# A nanobody against the loop and helical face of a secreted protein

A threonine in a loop of the target, a secreted protein, stood out in this site because its backbone hydrogen-bonded directly to the backbone of the nanobody's framework. Beside it lay a largely nonpolar helical face, covered by the binder's complementarity-determining regions (CDRs). Nothing was tested at the bench: all structures and effects on binding were computed.

Target sequence: MLASSHRKGRPLVIFLGNYQLTCHAVKGDTPAHGWVAGWDIAQIGIGRGANLAGAALSSTFPDHRSAMAAARIAGMVTLEAMHAKAQEQREYA

Starting nanobody: QVQLQESGGGLVQAGGSLRLSCAASGSTFRIKAMGWYRQAPGKQREFVAISYGSDNLDAGSVKGRFTISRDNAKNTVYLQMNSLEPEDTAVYYCNVLTSSGNYWGQGTQVTVSA

Here is the predicted structure of the unmutated complex.
């Protein structure tokens, strides 16, 4: 038995340039599965709102804090790369 | 394009210590984060610790016993494991996140005897 009210938890949202990173963690259906986590990136202000990037993490996590932090780190690697590429194009365009 | 070499595993009695190392080679300038995961027999691979920039994070289950550290000049990440318990027995994997990919080591066995 596990508290079902913690299935999704509160998402973590981070902004960098014109991009928004959202991270989420979900407790698995059984205690043996622990927590799973993922992240996605969207461009701010685009009317079509499609995700530009995202992934589910391939490992489990023994607690919500570590699941969310791992998702944040994995998502930030992509977010920083997208932001840097956008700045590079603007400077030399 | 990144290759990983793990070392430092072995057999140790409960209460003992081990230090794992993982050296990265190849296109190392793209490395953003380095970390450790573990997989015990019959279980899914689980997170242990990760280093990203100046931030270090560990799983709550190993807090206070395991310490991750990183030597950027050598592109090497370490896991200092103290106060080992039989429940820590697992294959420990190095993981590296780059701007273009996610890389895994071959694993090193850690066995903690009662």

Residues are numbered sequentially along each chain, not by an antibody convention. The binder's R45 and F47 paired with that threonine, T60, while its CDRs lay against target A69, I73, A74, M76 and V77. Each variant carried one mutation in the incumbent, the best design at that point, and was compared with it.

## CDR2 and the helical face

Once Y52R was introduced, the predicted interaction weakened. The binder's tyrosine had packed on target I73 and M76, whereas the arginine variant could not be placed with confidence. A flexible, charged side chain was presumably a poor substitute for a flat ring on these nonpolar residues.

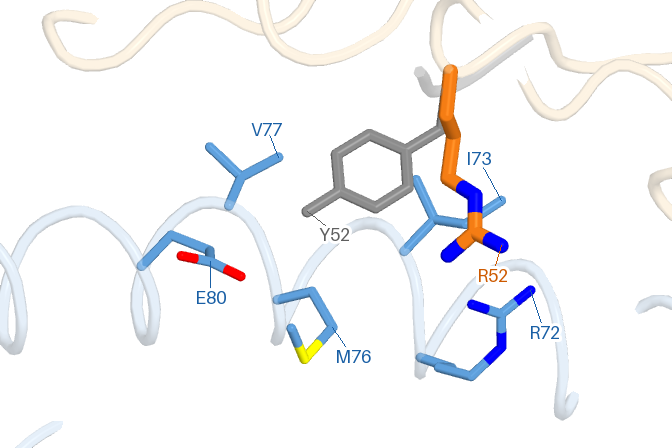
Y52R overlaid on the earlier pose near target I73, M76 and E80, with the old side chain gray, the new one orange and target residues blue. These views use one predicted model apiece and draw its polar contacts as dashes; a bond that most other predictions lack is treated as absent in the text.

I50V was evaluated next and was predicted to bind more weakly than the incumbent. The binder's I50 had rested on target I73, and with valine no reliable pose emerged. Valine is just as branched but a carbon shorter, which suggested that this contact depended on reach.

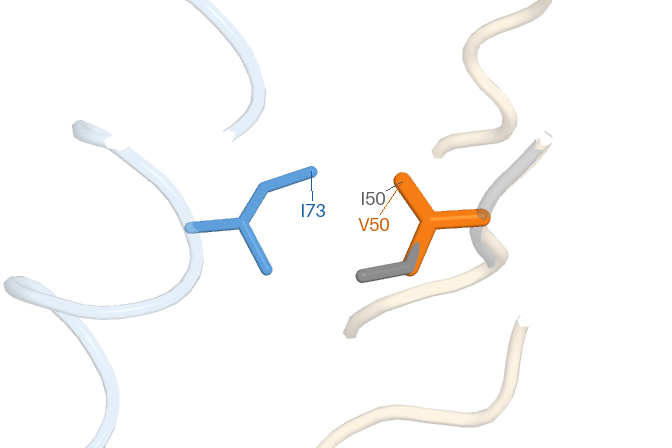
I50V overlaid on the earlier pose beside target I73.

The L57G variant was expected to bind less strongly. The CDR2 leucine had packed on target A69, and the glycine variant had no well-defined placement. Removing the side chain probably uncovered the alanine and may also have loosened the binder's loop.

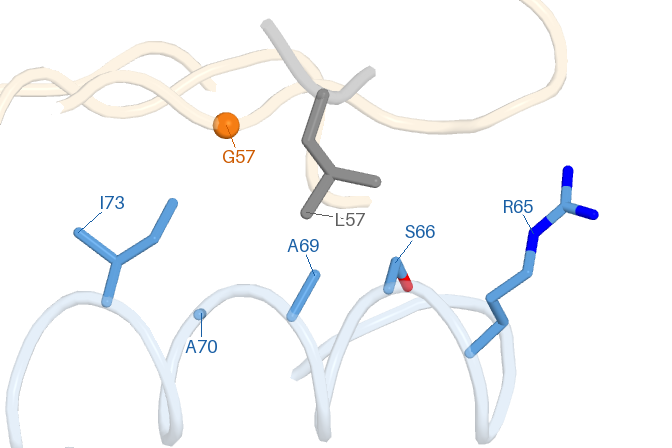
L57G with target S66, A69 and I73.

Under D55A, the computed affinity moved downward. The binder's aspartate had only grazed target R72, yet the alanine complex was left uncertain. Opposite charges attract even without close packing, so the carboxylate may have contributed more than its slight contact implied.

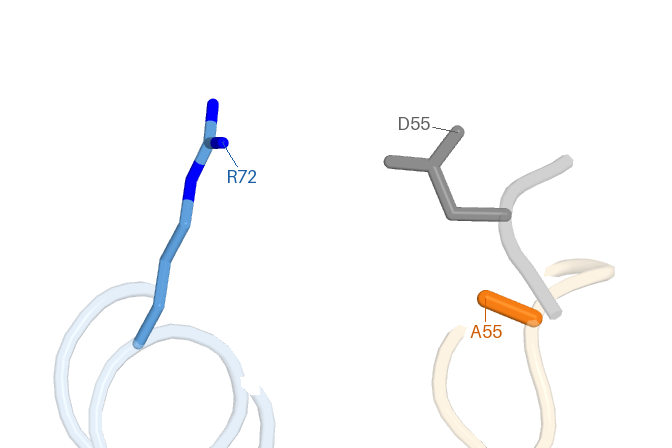
D55A beside target R72.

## CDR3 and CDR1 around target V77

With L97Q engineered into the binder, the target was predicted to find it a tighter partner. The CDR3 leucine had packed on target A74 and V77, and glutamine retained only A74. The contacts did not explain the gain, although a polar tip may have suited a partly exposed position. This variant became the incumbent.

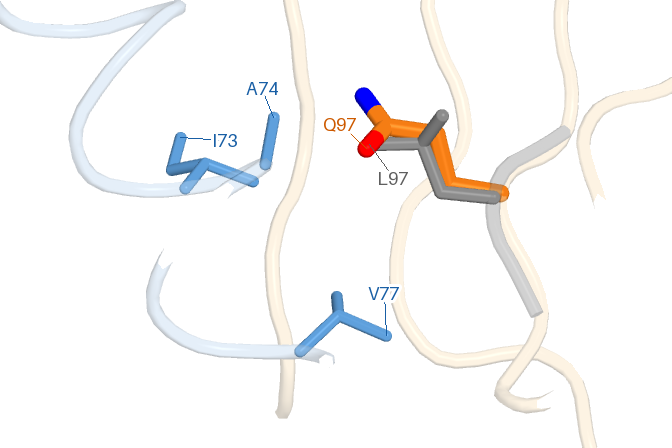
L97Q with target I73, A74 and V77.

K32L made the binder, by prediction, much looser than the incumbent. The CDR1 lysine had packed on target V77, but the leucine variant found no convincing arrangement. Lysine can lay its hydrocarbon stem on a nonpolar residue while keeping its charge in water, a geometry that the shorter, branched leucine perhaps could not reproduce.

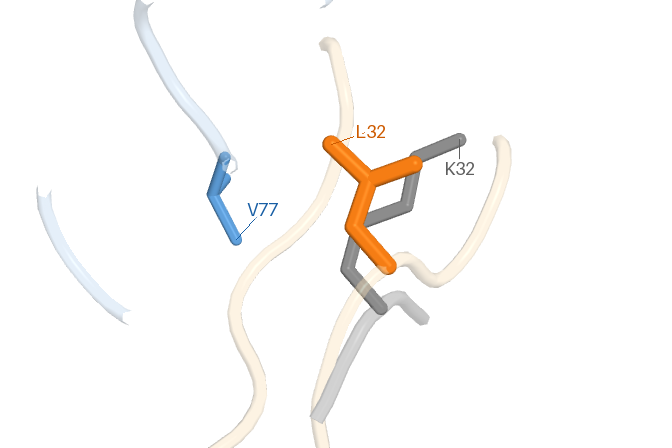
K32L beside target V77.

## Positions 52, 57 and 97 along the helix

Once L57D was introduced, the modelled interaction weakened sharply. In the new incumbent, the binder's L57 merely brushed target R72 and I73, and with aspartate the pose was unresolved. The nearby arginine might have seemed a natural partner, but the cost of taking a carboxylate out of water beside I73 plausibly outweighed any attraction.

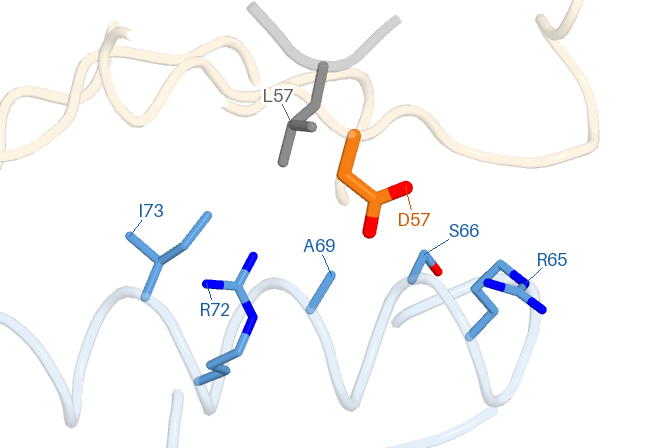
L57D overlaid on the earlier pose near target A69, R72 and I73.

On evaluation, Y52V was predicted to bind far more weakly than the incumbent. In this background the binder's tyrosine packed on target I73 and hydrogen-bonded to target E80. Valine, which gave no trustworthy complex, had neither the ring nor the hydroxyl and was probably too short to span that surface.

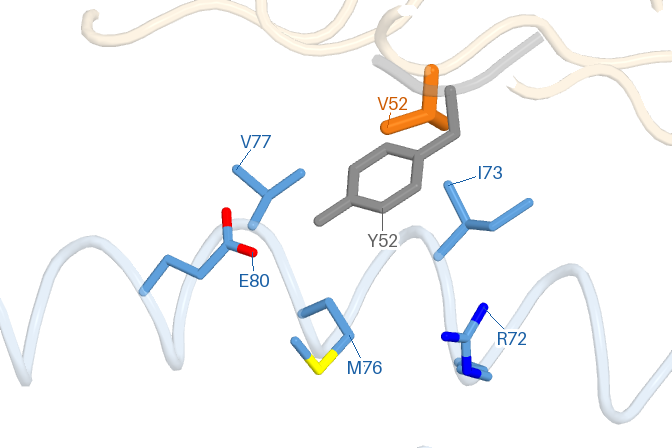
Y52V with target I73, M76 and E80.

The Q97W variant was expected to bind much less strongly. The binder's glutamine had lain against target A74, whereas the tryptophan variant did not settle into a dependable pose. Since leucine and glutamine had both been accommodated, the rigid indole was probably too bulky.

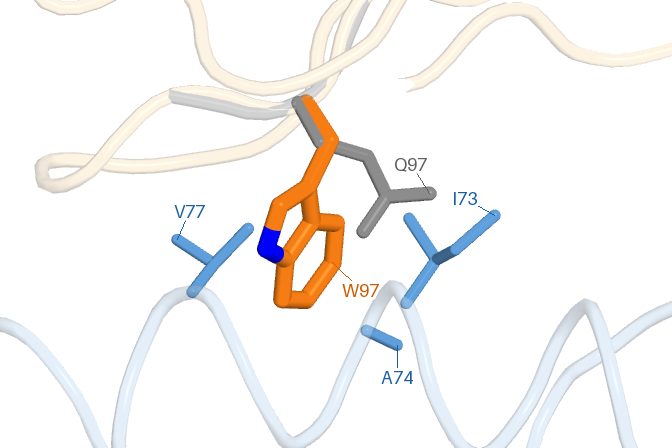
Q97W overlaid on the earlier pose near target I73, A74 and V77.

Under L57E, the predicted affinity fell steeply. The leucine's light touch on target R72 and I73 gave way to an uncertain binding mode. Glutamate reaches farther than aspartate, so the similar outcome argued against a charge that had simply fallen short of the arginine.

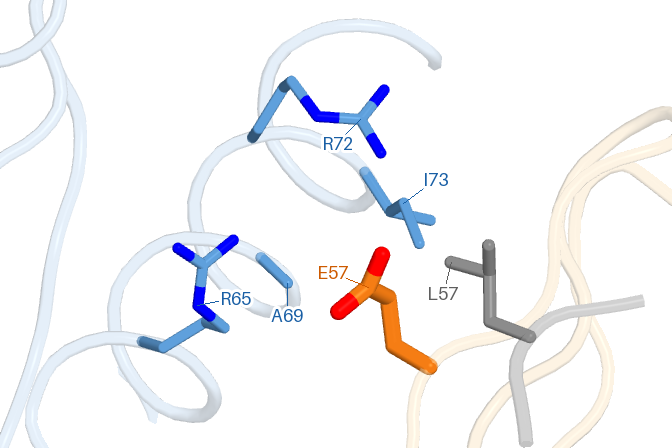
L57E overlaid on the earlier pose near target A69, R72 and I73.

With L57Q in the binder, the target was expected to find it a much looser partner. Where leucine had skimmed target R72 and I73, glutamine yielded no secure placement. Because glutamine is neutral, charge alone could not account for the losses here, and the position appeared to need a nonpolar side chain.

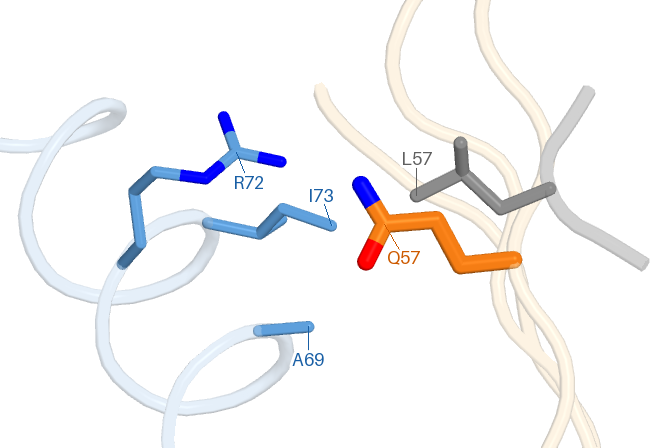
L57Q overlaid on the earlier pose near target A69, R72 and I73.

## The CDR3 edge and the CDR2 ring

T98L was predicted to make the binder far looser than the incumbent. The CDR3 threonine had made only marginal contact with target V77, and the leucine variant could not be positioned reliably. So slight a contact did not explain the loss, though the threonine may have helped to shape the loop.

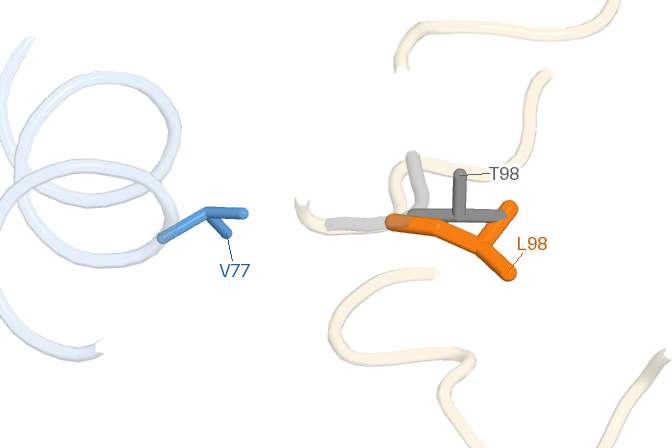
T98L beside target V77.

Once Y52R was introduced again, now alongside Q97, the computed interaction weakened greatly. The tyrosine's packing on target I73 and hydrogen bond to target E80 were replaced by no credible pose. Arginine could in principle have paired with that glutamate, but the possibility apparently did not compensate for the ring.

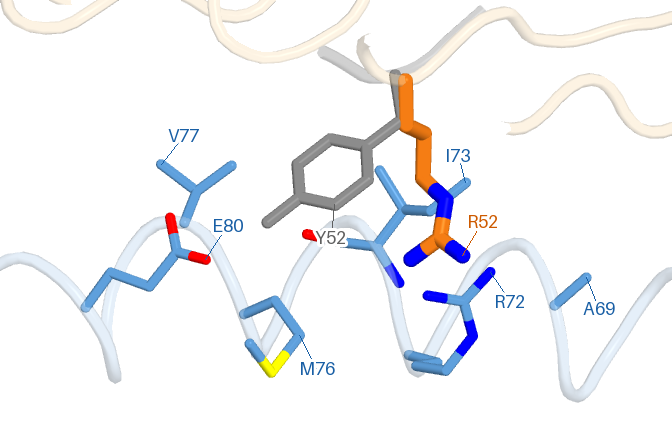
Y52R overlaid on the earlier pose near target I73, M76 and E80.

When T98N was evaluated, it was predicted to bind more weakly than the incumbent. Asparagine grazed target V77 just as threonine had, so the contacts offered no explanation. Neither leucine nor asparagine branches at the beta carbon, which was consistent with a role for threonine in holding the binder's backbone extended.

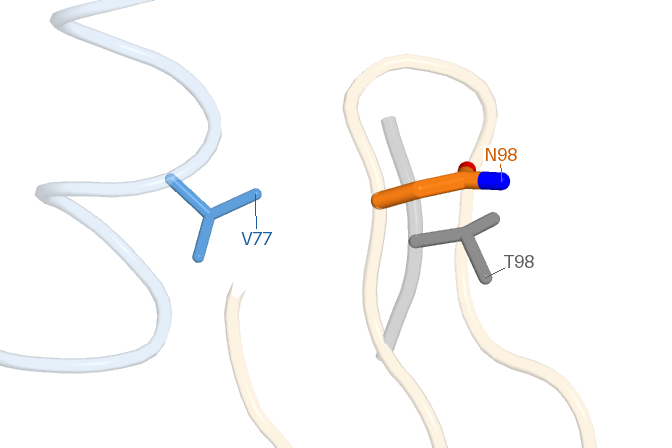
T98N beside target V77.

The Y52F variant was expected to bind far less strongly. Phenylalanine kept the ring that had packed on target I73 but lacked the hydroxyl that had bonded to target E80, and its complex was poorly defined. Together with the arginine and valine results, this suggested that the position needed both ring and hydroxyl.

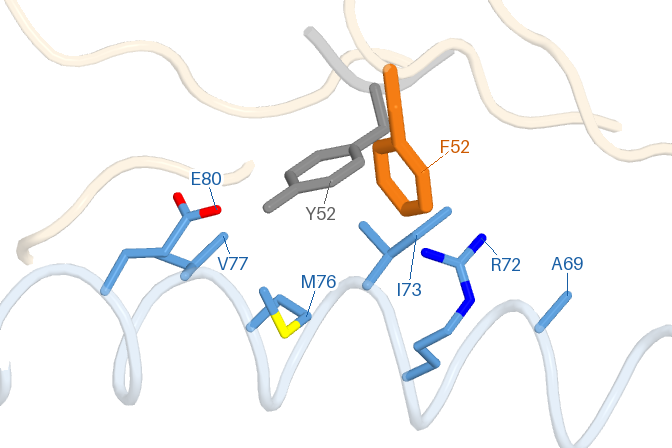
Y52F overlaid on the earlier pose near target I73, M76 and E80.

Under S99D, the modelled affinity declined. The CDR3 serine had been in faint contact with target V77, while aspartate made no lasting contact with the target. A carboxylate had little to gain from a valine and may have been repelled by target E80, about a helical turn away.

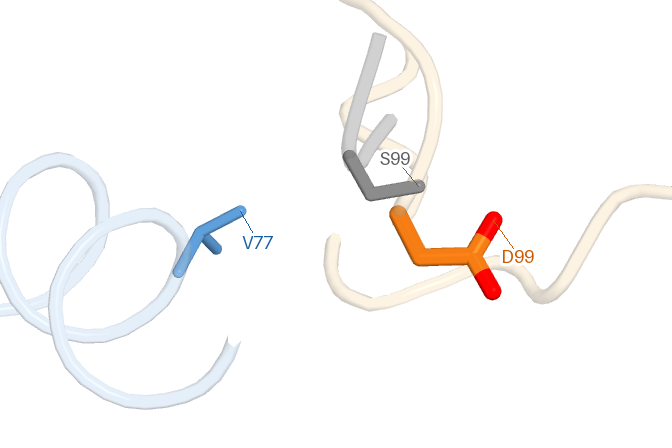
S99D beside target V77.

## CDR2 near target A69 and P62

With L57I engineered into the binder, the target was predicted to find it a much tighter partner. Leucine had only skirted target R72 and I73, whereas isoleucine packed on target A69. The two are isomers, so the gain probably came from shape, with branching nearer the backbone seating nonpolar bulk against the small alanine. This variant became the incumbent, retaining Q97.

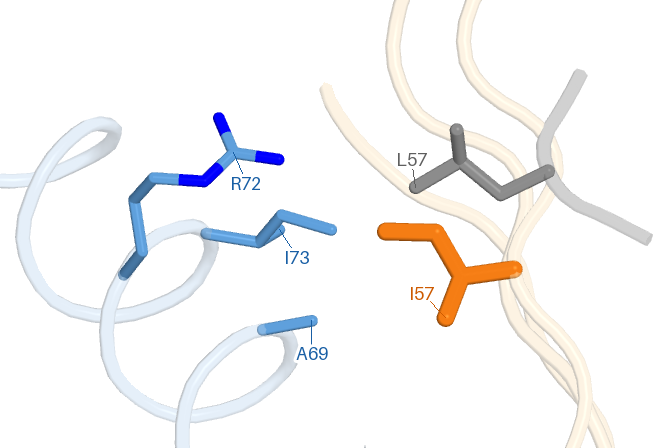
L57I with target A69, R72 and I73.

A59R was expected to leave the binder much looser than the incumbent. The binder's alanine had packed on target P62, and the arginine variant had no clear docking position. A long, charged side chain probably crowded a spot where a methyl group had fitted close to the target's loop.

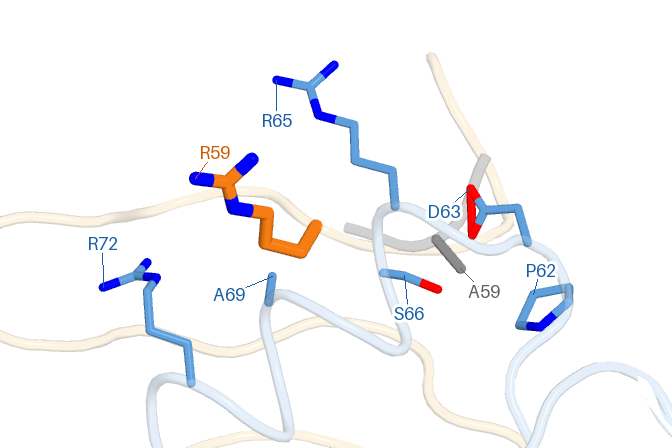
A59R overlaid on the earlier pose near target P62, D63 and R65.

## The assembled interface

The best design overall combined L97Q and L57I. It was predicted to bind far better than the starting nanobody, and its interface was modelled with confidence.

Final nanobody: QVQLQESGGGLVQAGGSLRLSCAASGSTFRIKAMGWYRQAPGKQREFVAISYGSDNIDAGSVKGRFTISRDNAKNTVYLQMNSLEPEDTAVYYCNVQTSSGNYWGQGTQVTVSA

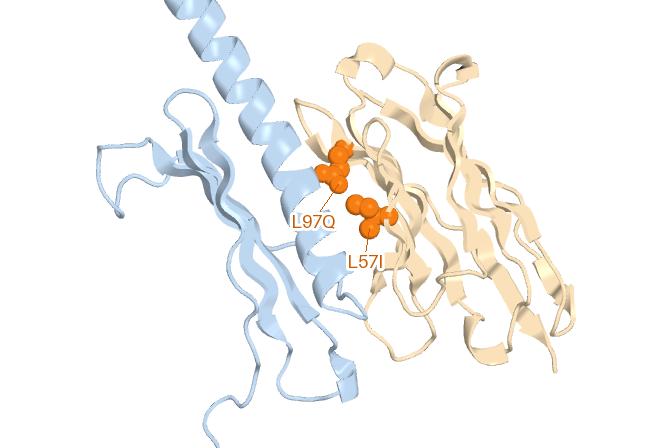
The final complex, with the target pale blue, the binder pale orange and the side chains that differ from the start shown as orange spheres.

In this model the binder's D55 formed a salt bridge with target R72. Its Y52 packed on target I73 and M76 without the hydrogen bond to E80, so that bond was not a constant feature.

On the target's loop, the favored designs kept the framework contacts, which were never varied: binder R45 and F47 paired with the backbone of T60, Y37 packed on S59, and G60 hydrogen-bonded to D63. Next to target P62, the predictions favored a small alanine at binder position 59 over arginine.

On the helical face, they favored closely fitted side chains: isoleucine at 57 against target A69, isoleucine at 50 and tyrosine at 52 over I73, and aspartate at 55 opposite R72. Around target A74 and V77, they preferred glutamine at 97, lysine at 32, threonine at 98 and serine at 99. They disfavored glycine or polar residues at 57, a shorter side chain at 50, every tested replacement of the tyrosine, and an acid at 99. Added hydrophobic bulk at 97 or 98 was also disfavored, so the predictions pointed to precise shape more than to general hydrophobicity.